The target, a bacterial cyclic nucleotide-binding domain-containing protein: MRNQDLFNQLEENRSFAAGQTIFQEGEPGDNLYIVMEGEVDILMGGGHILETVGAGGILGELALVDDKPRSATATARTDCVLAPVSRTHFLALVRLTPSFAIQVMRVMAERLRRTTNQLRD

The starting binder, a nanobody: QVQLQESGGGLVQAGGSLRLSCAASEHTFGGLITGWFRQAPGKEREFVAAIRLVNGRTYYADSVKGRFTISRDNAKRTQYLQMSSLKPEDTAVYYCAAKEGLKLSTSPEGYDYWGQGTQVTVSS

Co-folded model of the target and the binder:
Amino acid sequence: MRNQDLFNQLEENRSFAAGQTIFQEGEPGDNLYIVMEGEVDILMGGGHILETVGAGGILGELALVDDKPRSATATARTDCVLAPVSRTHFLALVRLTPSFAIQVMRVMAERLRRTTNQLRD
Amino acid sequence: QVQLQESGGGLVQAGGSLRLSCAASEHTFGGLITGWFRQAPGKEREFVAAIRLVNGRTYYADSVKGRFTISRDNAKRTQYLQMSSLKPEDTAVYYCAAKEGLKLSTSPEGYDYWGQGTQVTVSS
Repeated sequence: MRNQDLFNQLEENRSFAAGQTIFQEGEPGDNLYIVMEGEVDILMGGGHILETVGAGGILGELALVDDKPRSATATARTDCVLAPVSRTHFLALVRLTPSFAIQVMRVMAERLRRTTNQLRD
Repeated sequence: QVQLQESGGGLVQAGGSLRLSCAASEHTFGGLITGWFRQAPGKEREFVAAIRLVNGRTYYADSVKGRFTISRDNAKRTQYLQMSSLKPEDTAVYYCAAKEGLKLSTSPEGYDYWGQGTQVTVSS
């Protein structure tokens, strides 16, 4: 009952117009986002796109996990709808379905491998 | 491995109500998106309803909107389908389903775990 109440009180989805910044590298952050609709570009300094994240994708996970500032800039490529997930919300979701932790770890592993491969090229 | 089990099916008169339950093994929902499909004889398995654990948002097939309600009991790791104003056209085997991915799907191929099904029969 109380976990269901917390779930029902979660932050509403947030909409971003194409071109709008979701967060910037170096900002404090304490949540990740799940893309509900649209596409988001992940940018390094200088505007180079590292990755485009579509529906069902996760972004902003590093700041949630390691409590450090945002490691990249996220910009809406299209109009998009994102669901924010705070650290508290993340822990509650892991209690309810532990596979969510694995999914976040898979995203992190894929990004690490992509970065490693780019350095070798 | 997540196992899903439906219960609450049966015979009911048109206009009546039933509540289906889906329990997941291992004290988990089986995924961040859970829902229900149904299959009438000679037809394809069709989407009925889904709920996102992340924000509680619910989605319904047009044919059941306003009559069916999907919900969860987080303490029991159980999801429910409350069916009201039942019609003979609702007669089908009802399957609960769960997916680990975060992208909503109304297609059976998008779901990772399935229950065995429970028969719902609505008489005239």

The site combines hydrophobic target residues (Ile34, Met36, Ile58, Leu93, Leu96, Phe100) with polar ones such as Thr97, Ser99 and Gln103. All three binder CDR loops and part of the framework reach it. Numbering is sequential along each chain, not an antibody scheme.

Every structure and outcome here is computed, with nothing measured in a lab. Each mutant is made from, and compared with, the best binder so far, called the reference.

Problem: Binder Gly30 grazes target Thr97, Val54 meets target Ile34 and His89, and Leu102 lies against target Ile34, Gly56 and Ile58. What does Gly30Leu/Val54Ser/Leu102Phe do?

Solution: It scores far below the reference and yields no reliable pose. With an edit in every CDR, none can be singled out.

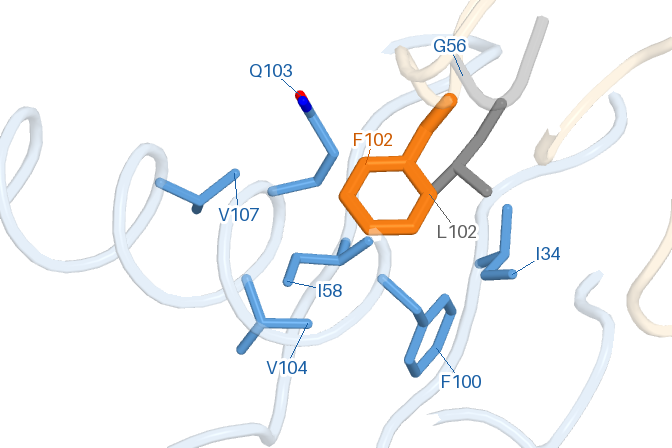
Leu102Phe near target Ile34, Gly56 and Ile58, with the old side chain gray, the new orange and target residues blue. The close-ups each come from a single predicted structure, whose polar contacts are dashed; only those that persist from model to model count as bonds in the text.

Problem: Binder Thr28 hydrogen-bonds to the target's Leu96 backbone, Arg52 rests on target Met36, and Gly101 brushes target Gln103. How does Thr28Ser/Arg52Tyr/Gly101Ser fare?

Solution: The calculation favors it, and it becomes the reference. Ser28 has no stable contact, Tyr52 stays on Met36, and Ser101 remains peripheral. An aromatic ring may suit methionine better than a charged group does, though that edit is not isolated.

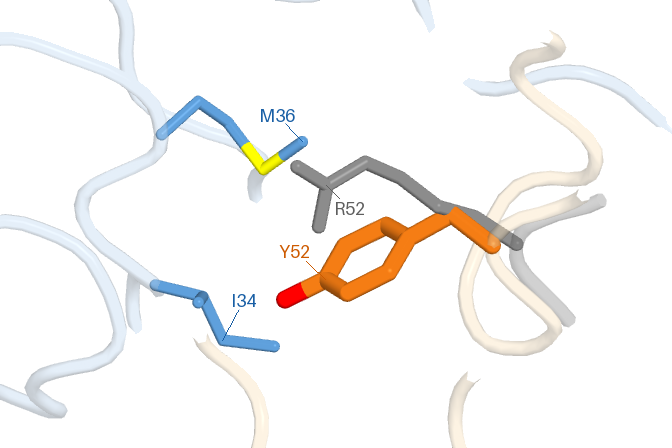
Arg52Tyr beside target Ile34 and Met36.

Problem: CDR1's Leu32 contacts target Thr97, Phe100 and Gln103. Does moving its branch point, with Leu32Ile, matter?

Solution: Predicted binding is improved, and the edit is kept. Ile32 packs against Phe100 alone, while binder Phe29 regains a backbone hydrogen bond with target Leu96. The β-branched side chain may seat the loop better.

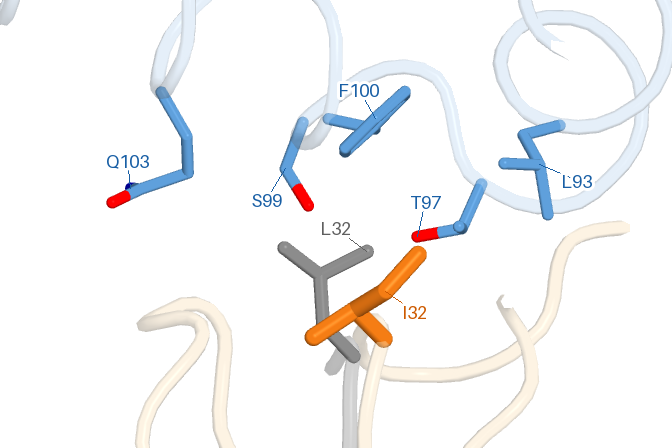
Leu32Ile near target Thr97, Phe100 and Gln103.

Problem: Binder Phe29 lies on target Leu96, Ile32 on target Phe100, and Leu102 on the target patch around Ile34 and Ile58. What follows from Phe29Leu/Ile32Leu/Leu102Phe?

Solution: This mutant is inferior by the score. Leu29 touches target Leu96 through Pro98 without the backbone bond, Leu32 adds target Gln103, and Phe102 keeps leucine's partners. Undoing Leu32Ile plausibly contributes.

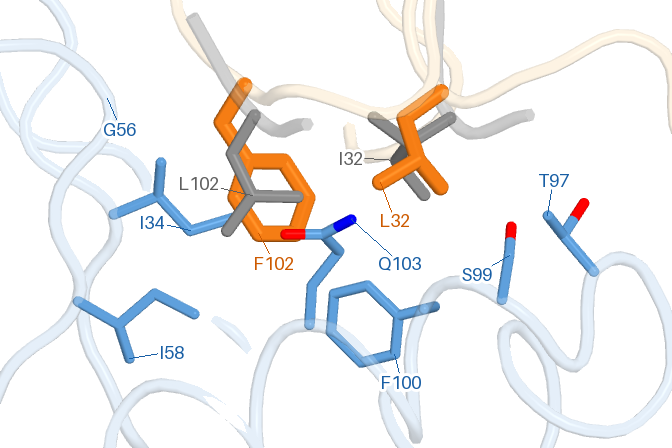
Leu102Phe and Ile32Leu with target Ile34, Ile58, Phe100 and Gln103.

Problem: Binder Phe29 holds target Leu96 by both packing and a backbone bond. What about Phe29Leu alone?

Solution: Predicted binding is greatly reduced. Leu29 only skims target Leu96 and Thr97, and framework Arg77 lets go of target Arg95 and Leu96. In this reference, the ring appears to steady that edge of the interface.

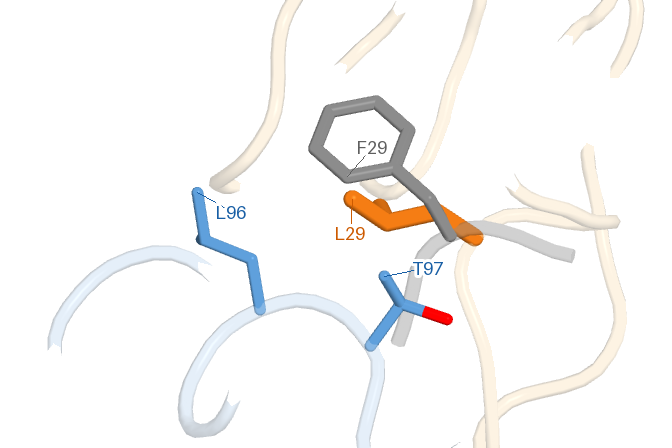
Phe29Leu beside target Leu96 and Thr97.

Problem: In CDR3, Leu102 touches target Ile34, Gly56, Ile58, Phe100 and Gln103, while Leu104 has no lasting contact. How does Leu102Thr/Leu104Phe compare?

Solution: It scores above the reference and replaces it. Thr102 keeps Ile34 and Phe100 and hydrogen-bonds to the Gly56 backbone, while Phe104 stays off the target. The bond may outweigh the lost packing, though Phe104 could help indirectly.

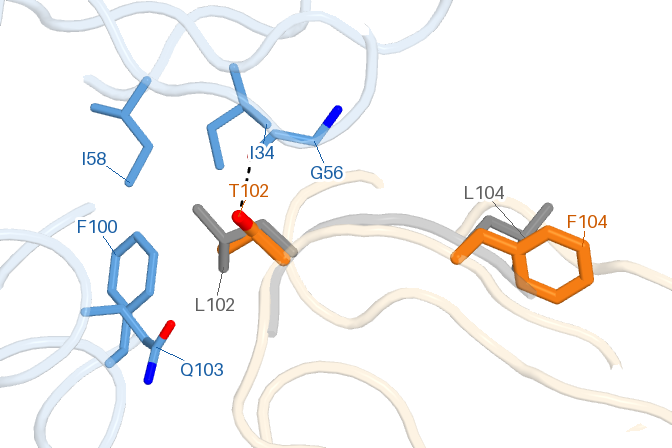
Leu102Thr/Leu104Phe with target Ile34, Gly56 and Phe100.

Problem: Binder Ser28 skims target Leu96 through Pro98, Glu100 leans on target Ser99, and Thr102 bonds to target Gly56. What does Ser28Gly/Glu100Asp/Thr102Phe bring?

Solution: The calculation strongly disfavors it. Gly28 stays marginal, Asp100 bonds to target Ser99 and Gln103, and Phe102 trades its hydrogen bond for wider packing. Binder Phe29 and Gly31 lose their backbone bonds to target Leu96 and Thr97, possibly costing more than the new contacts return.

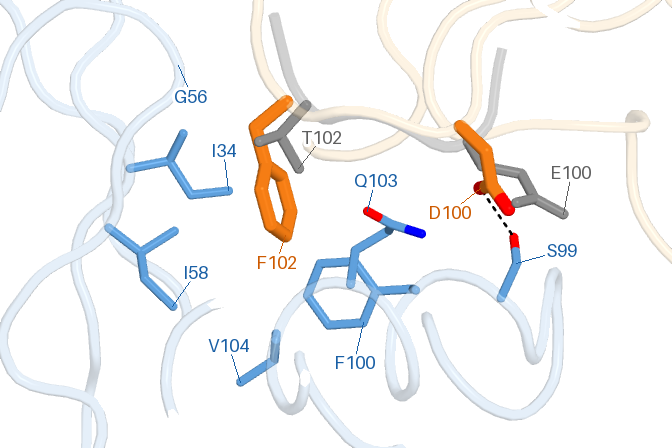
Thr102Phe and Glu100Asp near target Gly56, Ser99 and Gln103.

Problem: Binder Phe29 still holds target Leu96, and CDR3's Ser107 has no regular partner. Where does Phe29Leu/Ser107Asp land?

Solution: Predicted binding is about unchanged, so the reference stands. Leu29 now keeps both the packing and the backbone bond, and Asp107 stays clear. Leucine may be acceptable where the surrounding sequence lets that bond survive.

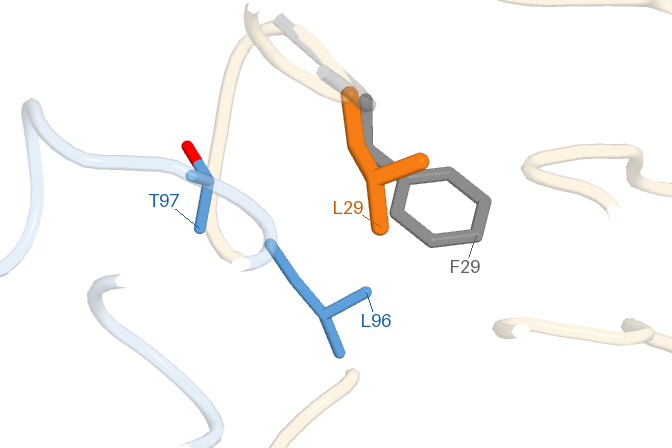
Phe29Leu with target Leu96 and Thr97.

Problem: Binder Thr106 and Pro108 make no stable contact, unlike Phe29 on target Leu96. What happens with Phe29Leu/Thr106Ser/Pro108Glu?

Solution: It scores about level with the reference. Leu29 again preserves the hold on Leu96, and the new CDR3 residues remain off the interface, probably explaining their tolerance.

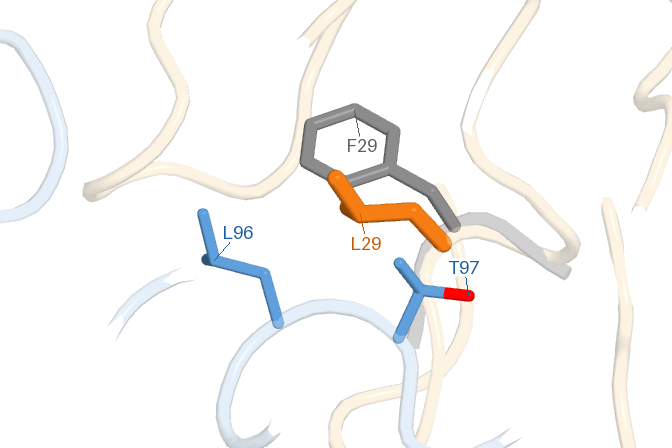
Phe29Leu near target Leu96 and Thr97.

Problem: Binder Glu100 sits against target Ser99. What does an aromatic ring do there, in Glu100Tyr?

Solution: It is expected to reduce affinity sharply. Tyr100 keeps Ser99 and gains a backbone bond to target Gln103, but CDR1's backbone bonds to target Leu96 and Thr97 disappear. A change in CDR3 seems able to unseat the neighboring loop.

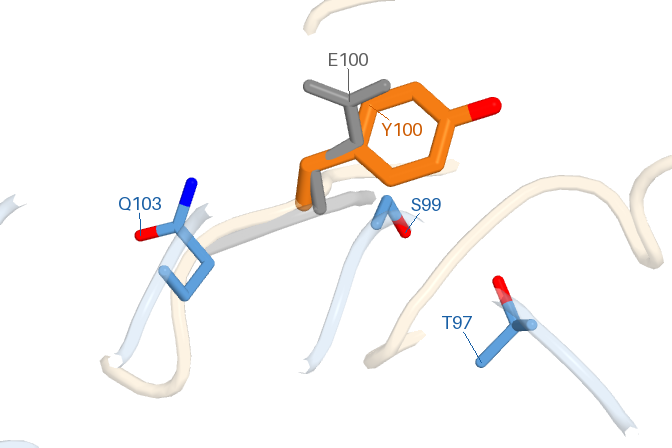
Glu100Tyr beside target Thr97, Ser99 and Gln103.

Problem: Binder Ser28 lightly touches target Leu96 through Pro98, and CDR2's Arg57 forms a salt bridge with target Glu37. What comes of Ser28Thr/Arg57Asp?

Solution: The mutant is far inferior by the score. Thr28 bonds to the Leu96 backbone, but Asp57 loses the bridge and binder Arg77 slips off Leu96. Repulsion between Asp57 and Glu37 is plausible, although either edit could be responsible.

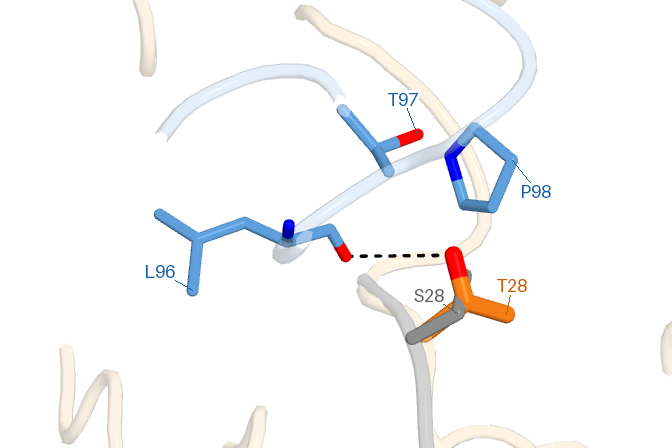
Ser28Thr with target Leu96, Thr97 and Pro98.

Problem: CDR1's Gly30 just reaches target Thr97. What is the effect of Gly30Leu alone?

Solution: Predicted binding drops steeply. Leu30 makes a backbone bond to Thr97, but its neighbors Phe29 and Gly31 lose their bonds to the target. Glycine probably permits a loop shape that leucine resists.

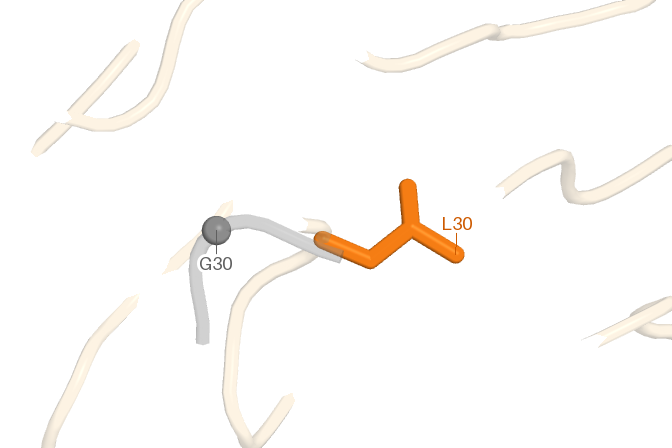
Gly30Leu, with no target residue close enough to draw.

Problem: Binder Lys99 and Pro108 lack steady partners, while Phe29 rests on target Leu96. How does Phe29Leu/Lys99Gly/Pro108Glu do?

Solution: The calculation shows no real preference. Leu29 retains its packing and backbone bond, and neither Gly99 nor Glu108 engages the target, so little of importance seems disturbed.

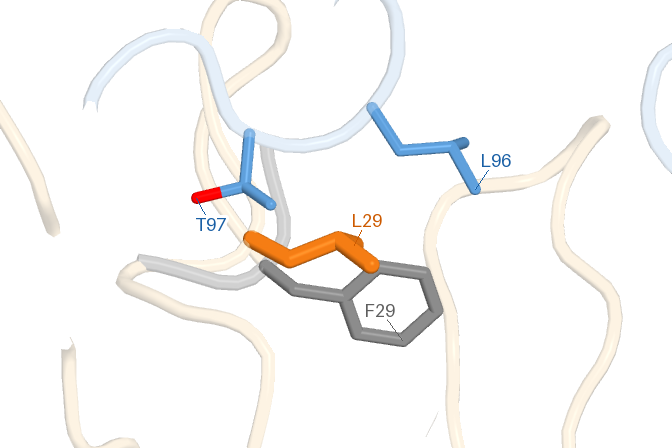
Phe29Leu next to target Leu96 and Thr97.

Problem: CDR2's Leu53 brushes target Leu93 and Thr97. What does the larger side chain of Leu53Tyr do?

Solution: It scores far below the reference. Tyr53 only grazes target Leu93 and Leu96, and framework Asn74 loses its packing on target Phe7. These small shifts do not explain so large an effect.

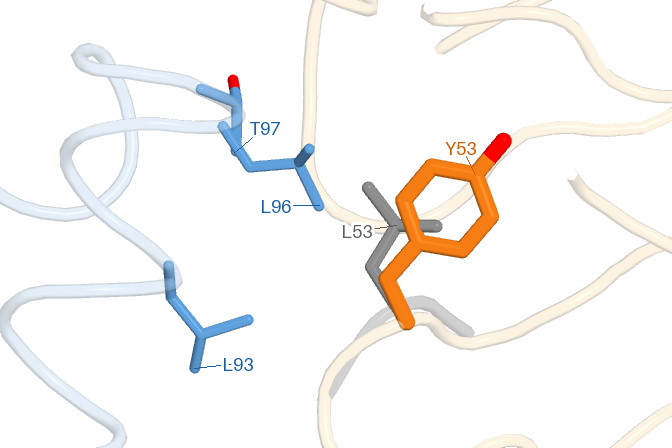
Leu53Tyr near target Leu93, Leu96 and Thr97.

Problem: None of binder Lys99, Ser107 and Pro108 steadily touches the target. Does making CDR3 more negative, with Lys99Gly/Ser107Asp/Pro108Glu, matter?

Solution: Predicted binding is essentially unchanged. The new residues remain unengaged, and binder Arg57 loses its bridge to target Glu37, suggesting that this bridge is dispensable.

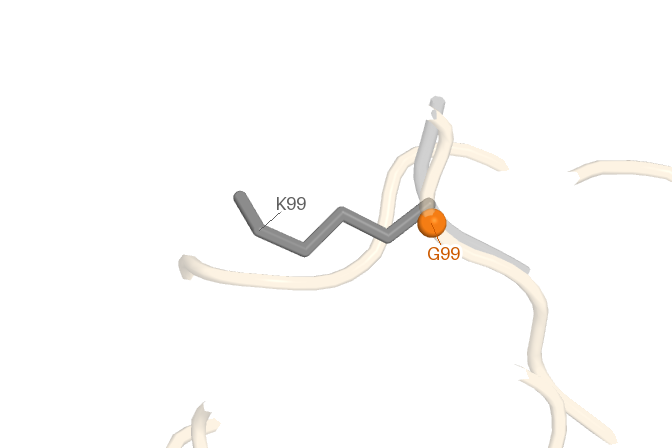
Lys99Gly, with no target residue near enough to show.

Problem: Binder Phe29 contacts target Leu96, and Lys99 has no firm partner. What of Phe29Leu/Lys99Gly by itself?

Solution: It is neither favored nor disfavored. Leu29 keeps its hold on Leu96 and Gly99 stays uninvolved, again suggesting that the backbone bond matters more than the ring.

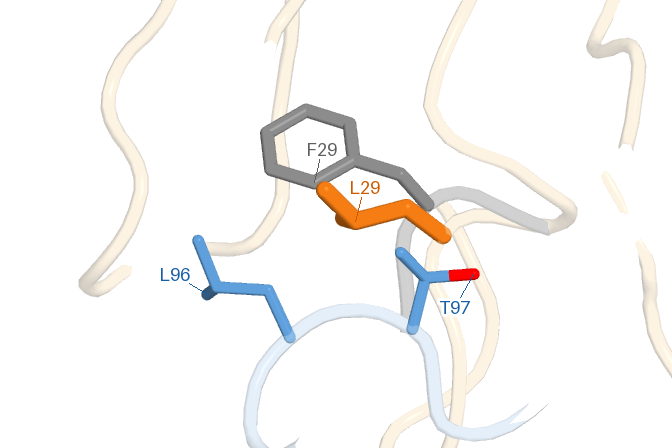
Phe29Leu alongside target Leu96 and Thr97.

Problem: CDR2's Val54 nestles against target Ile34 and Leu93, its backbone bonded to target His89. How is Val54Glu received?

Solution: It is expected to reduce affinity greatly, and no dependable pose emerges. Burying a carboxylate among hydrophobic side chains is the likely cost.

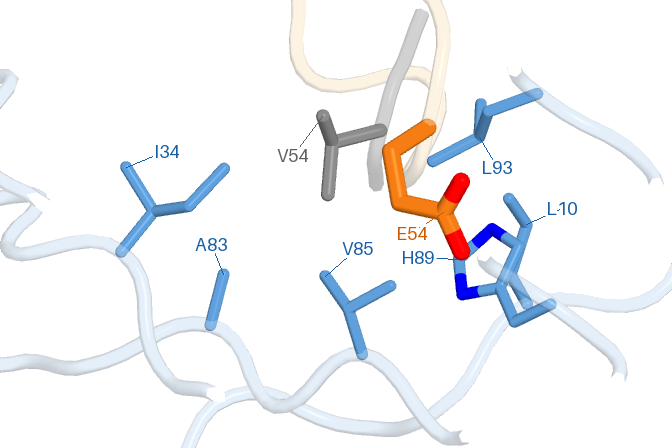
Val54Glu, laid onto the reference's pose, near target Ile34, His89 and Leu93.

Problem: Binder Ile32 meets target Phe100, and binder Glu100 meets target Ser99. What results from Ile32His/Glu100Tyr?

Solution: It is heavily disfavored by the calculation, which cannot place the binder with confidence. Glu100Tyr is already costly alone, so any added penalty from the more polar histidine is uncertain.

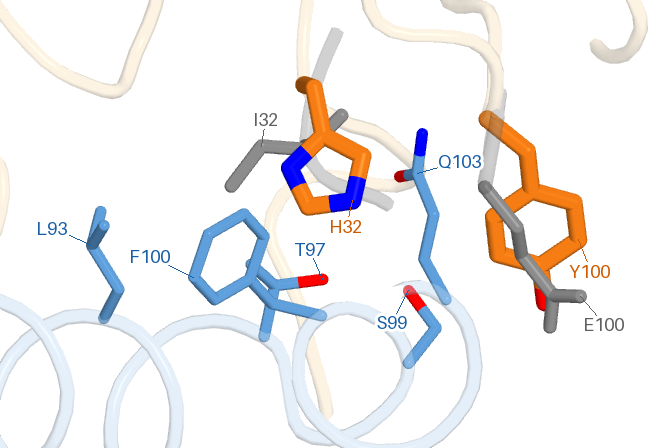
Ile32His/Glu100Tyr with target Ser99, Phe100 and Gln103.

The best design carries Thr28Ser/Leu32Ile/Arg52Tyr/Gly101Ser/Leu102Thr/Leu104Phe and scores far above the start, with a confidently predicted interface: QVQLQESGGGLVQAGGSLRLSCAASEHSFGGIITGWFRQAPGKEREFVAAIYLVNGRTYYADSVKGRFTISRDNAKRTQYLQMSSLKPEDTAVYYCAAKESTKFSTSPEGYDYWGQGTQVTVSS

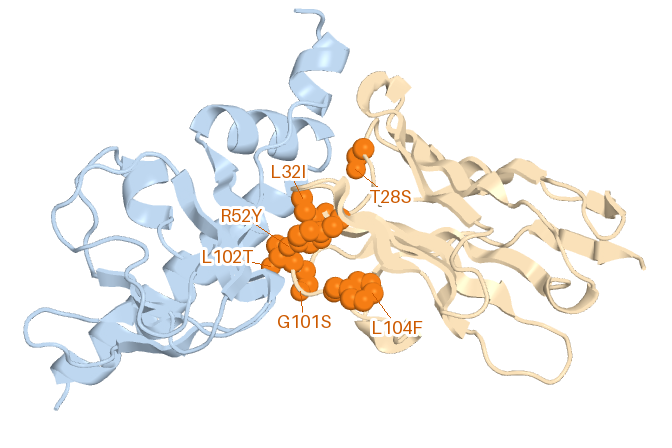
The final complex, target pale blue and binder pale orange, with side chains that differ from the start as orange spheres.

Against this target, the predictions favor a CDR1 whose backbone bonds to target Leu96 and Thr97 from positions 29 and 31, with glycine at 30 and isoleucine at 32 against target Phe100. Phenylalanine is the safer choice at 29, since leucine's effect depends on context.

In CDR2 they favor leucine at 53 and a small hydrophobic residue at 54. Binder Tyr52 on target Met36, and a compact Thr102 bonding to target Gly56, both belong to favored mutants, though neither is tested alone. Framework Asn74 and Arg77 extend the modelled interface, while binder positions 99 and 106 to 108 tolerate the edits tried.

The predictions argue against tyrosine at binder 53 or 100, leucine at 30, an acid at 54 and possibly at 57, and extra contacts gained at the expense of CDR1's backbone bonds.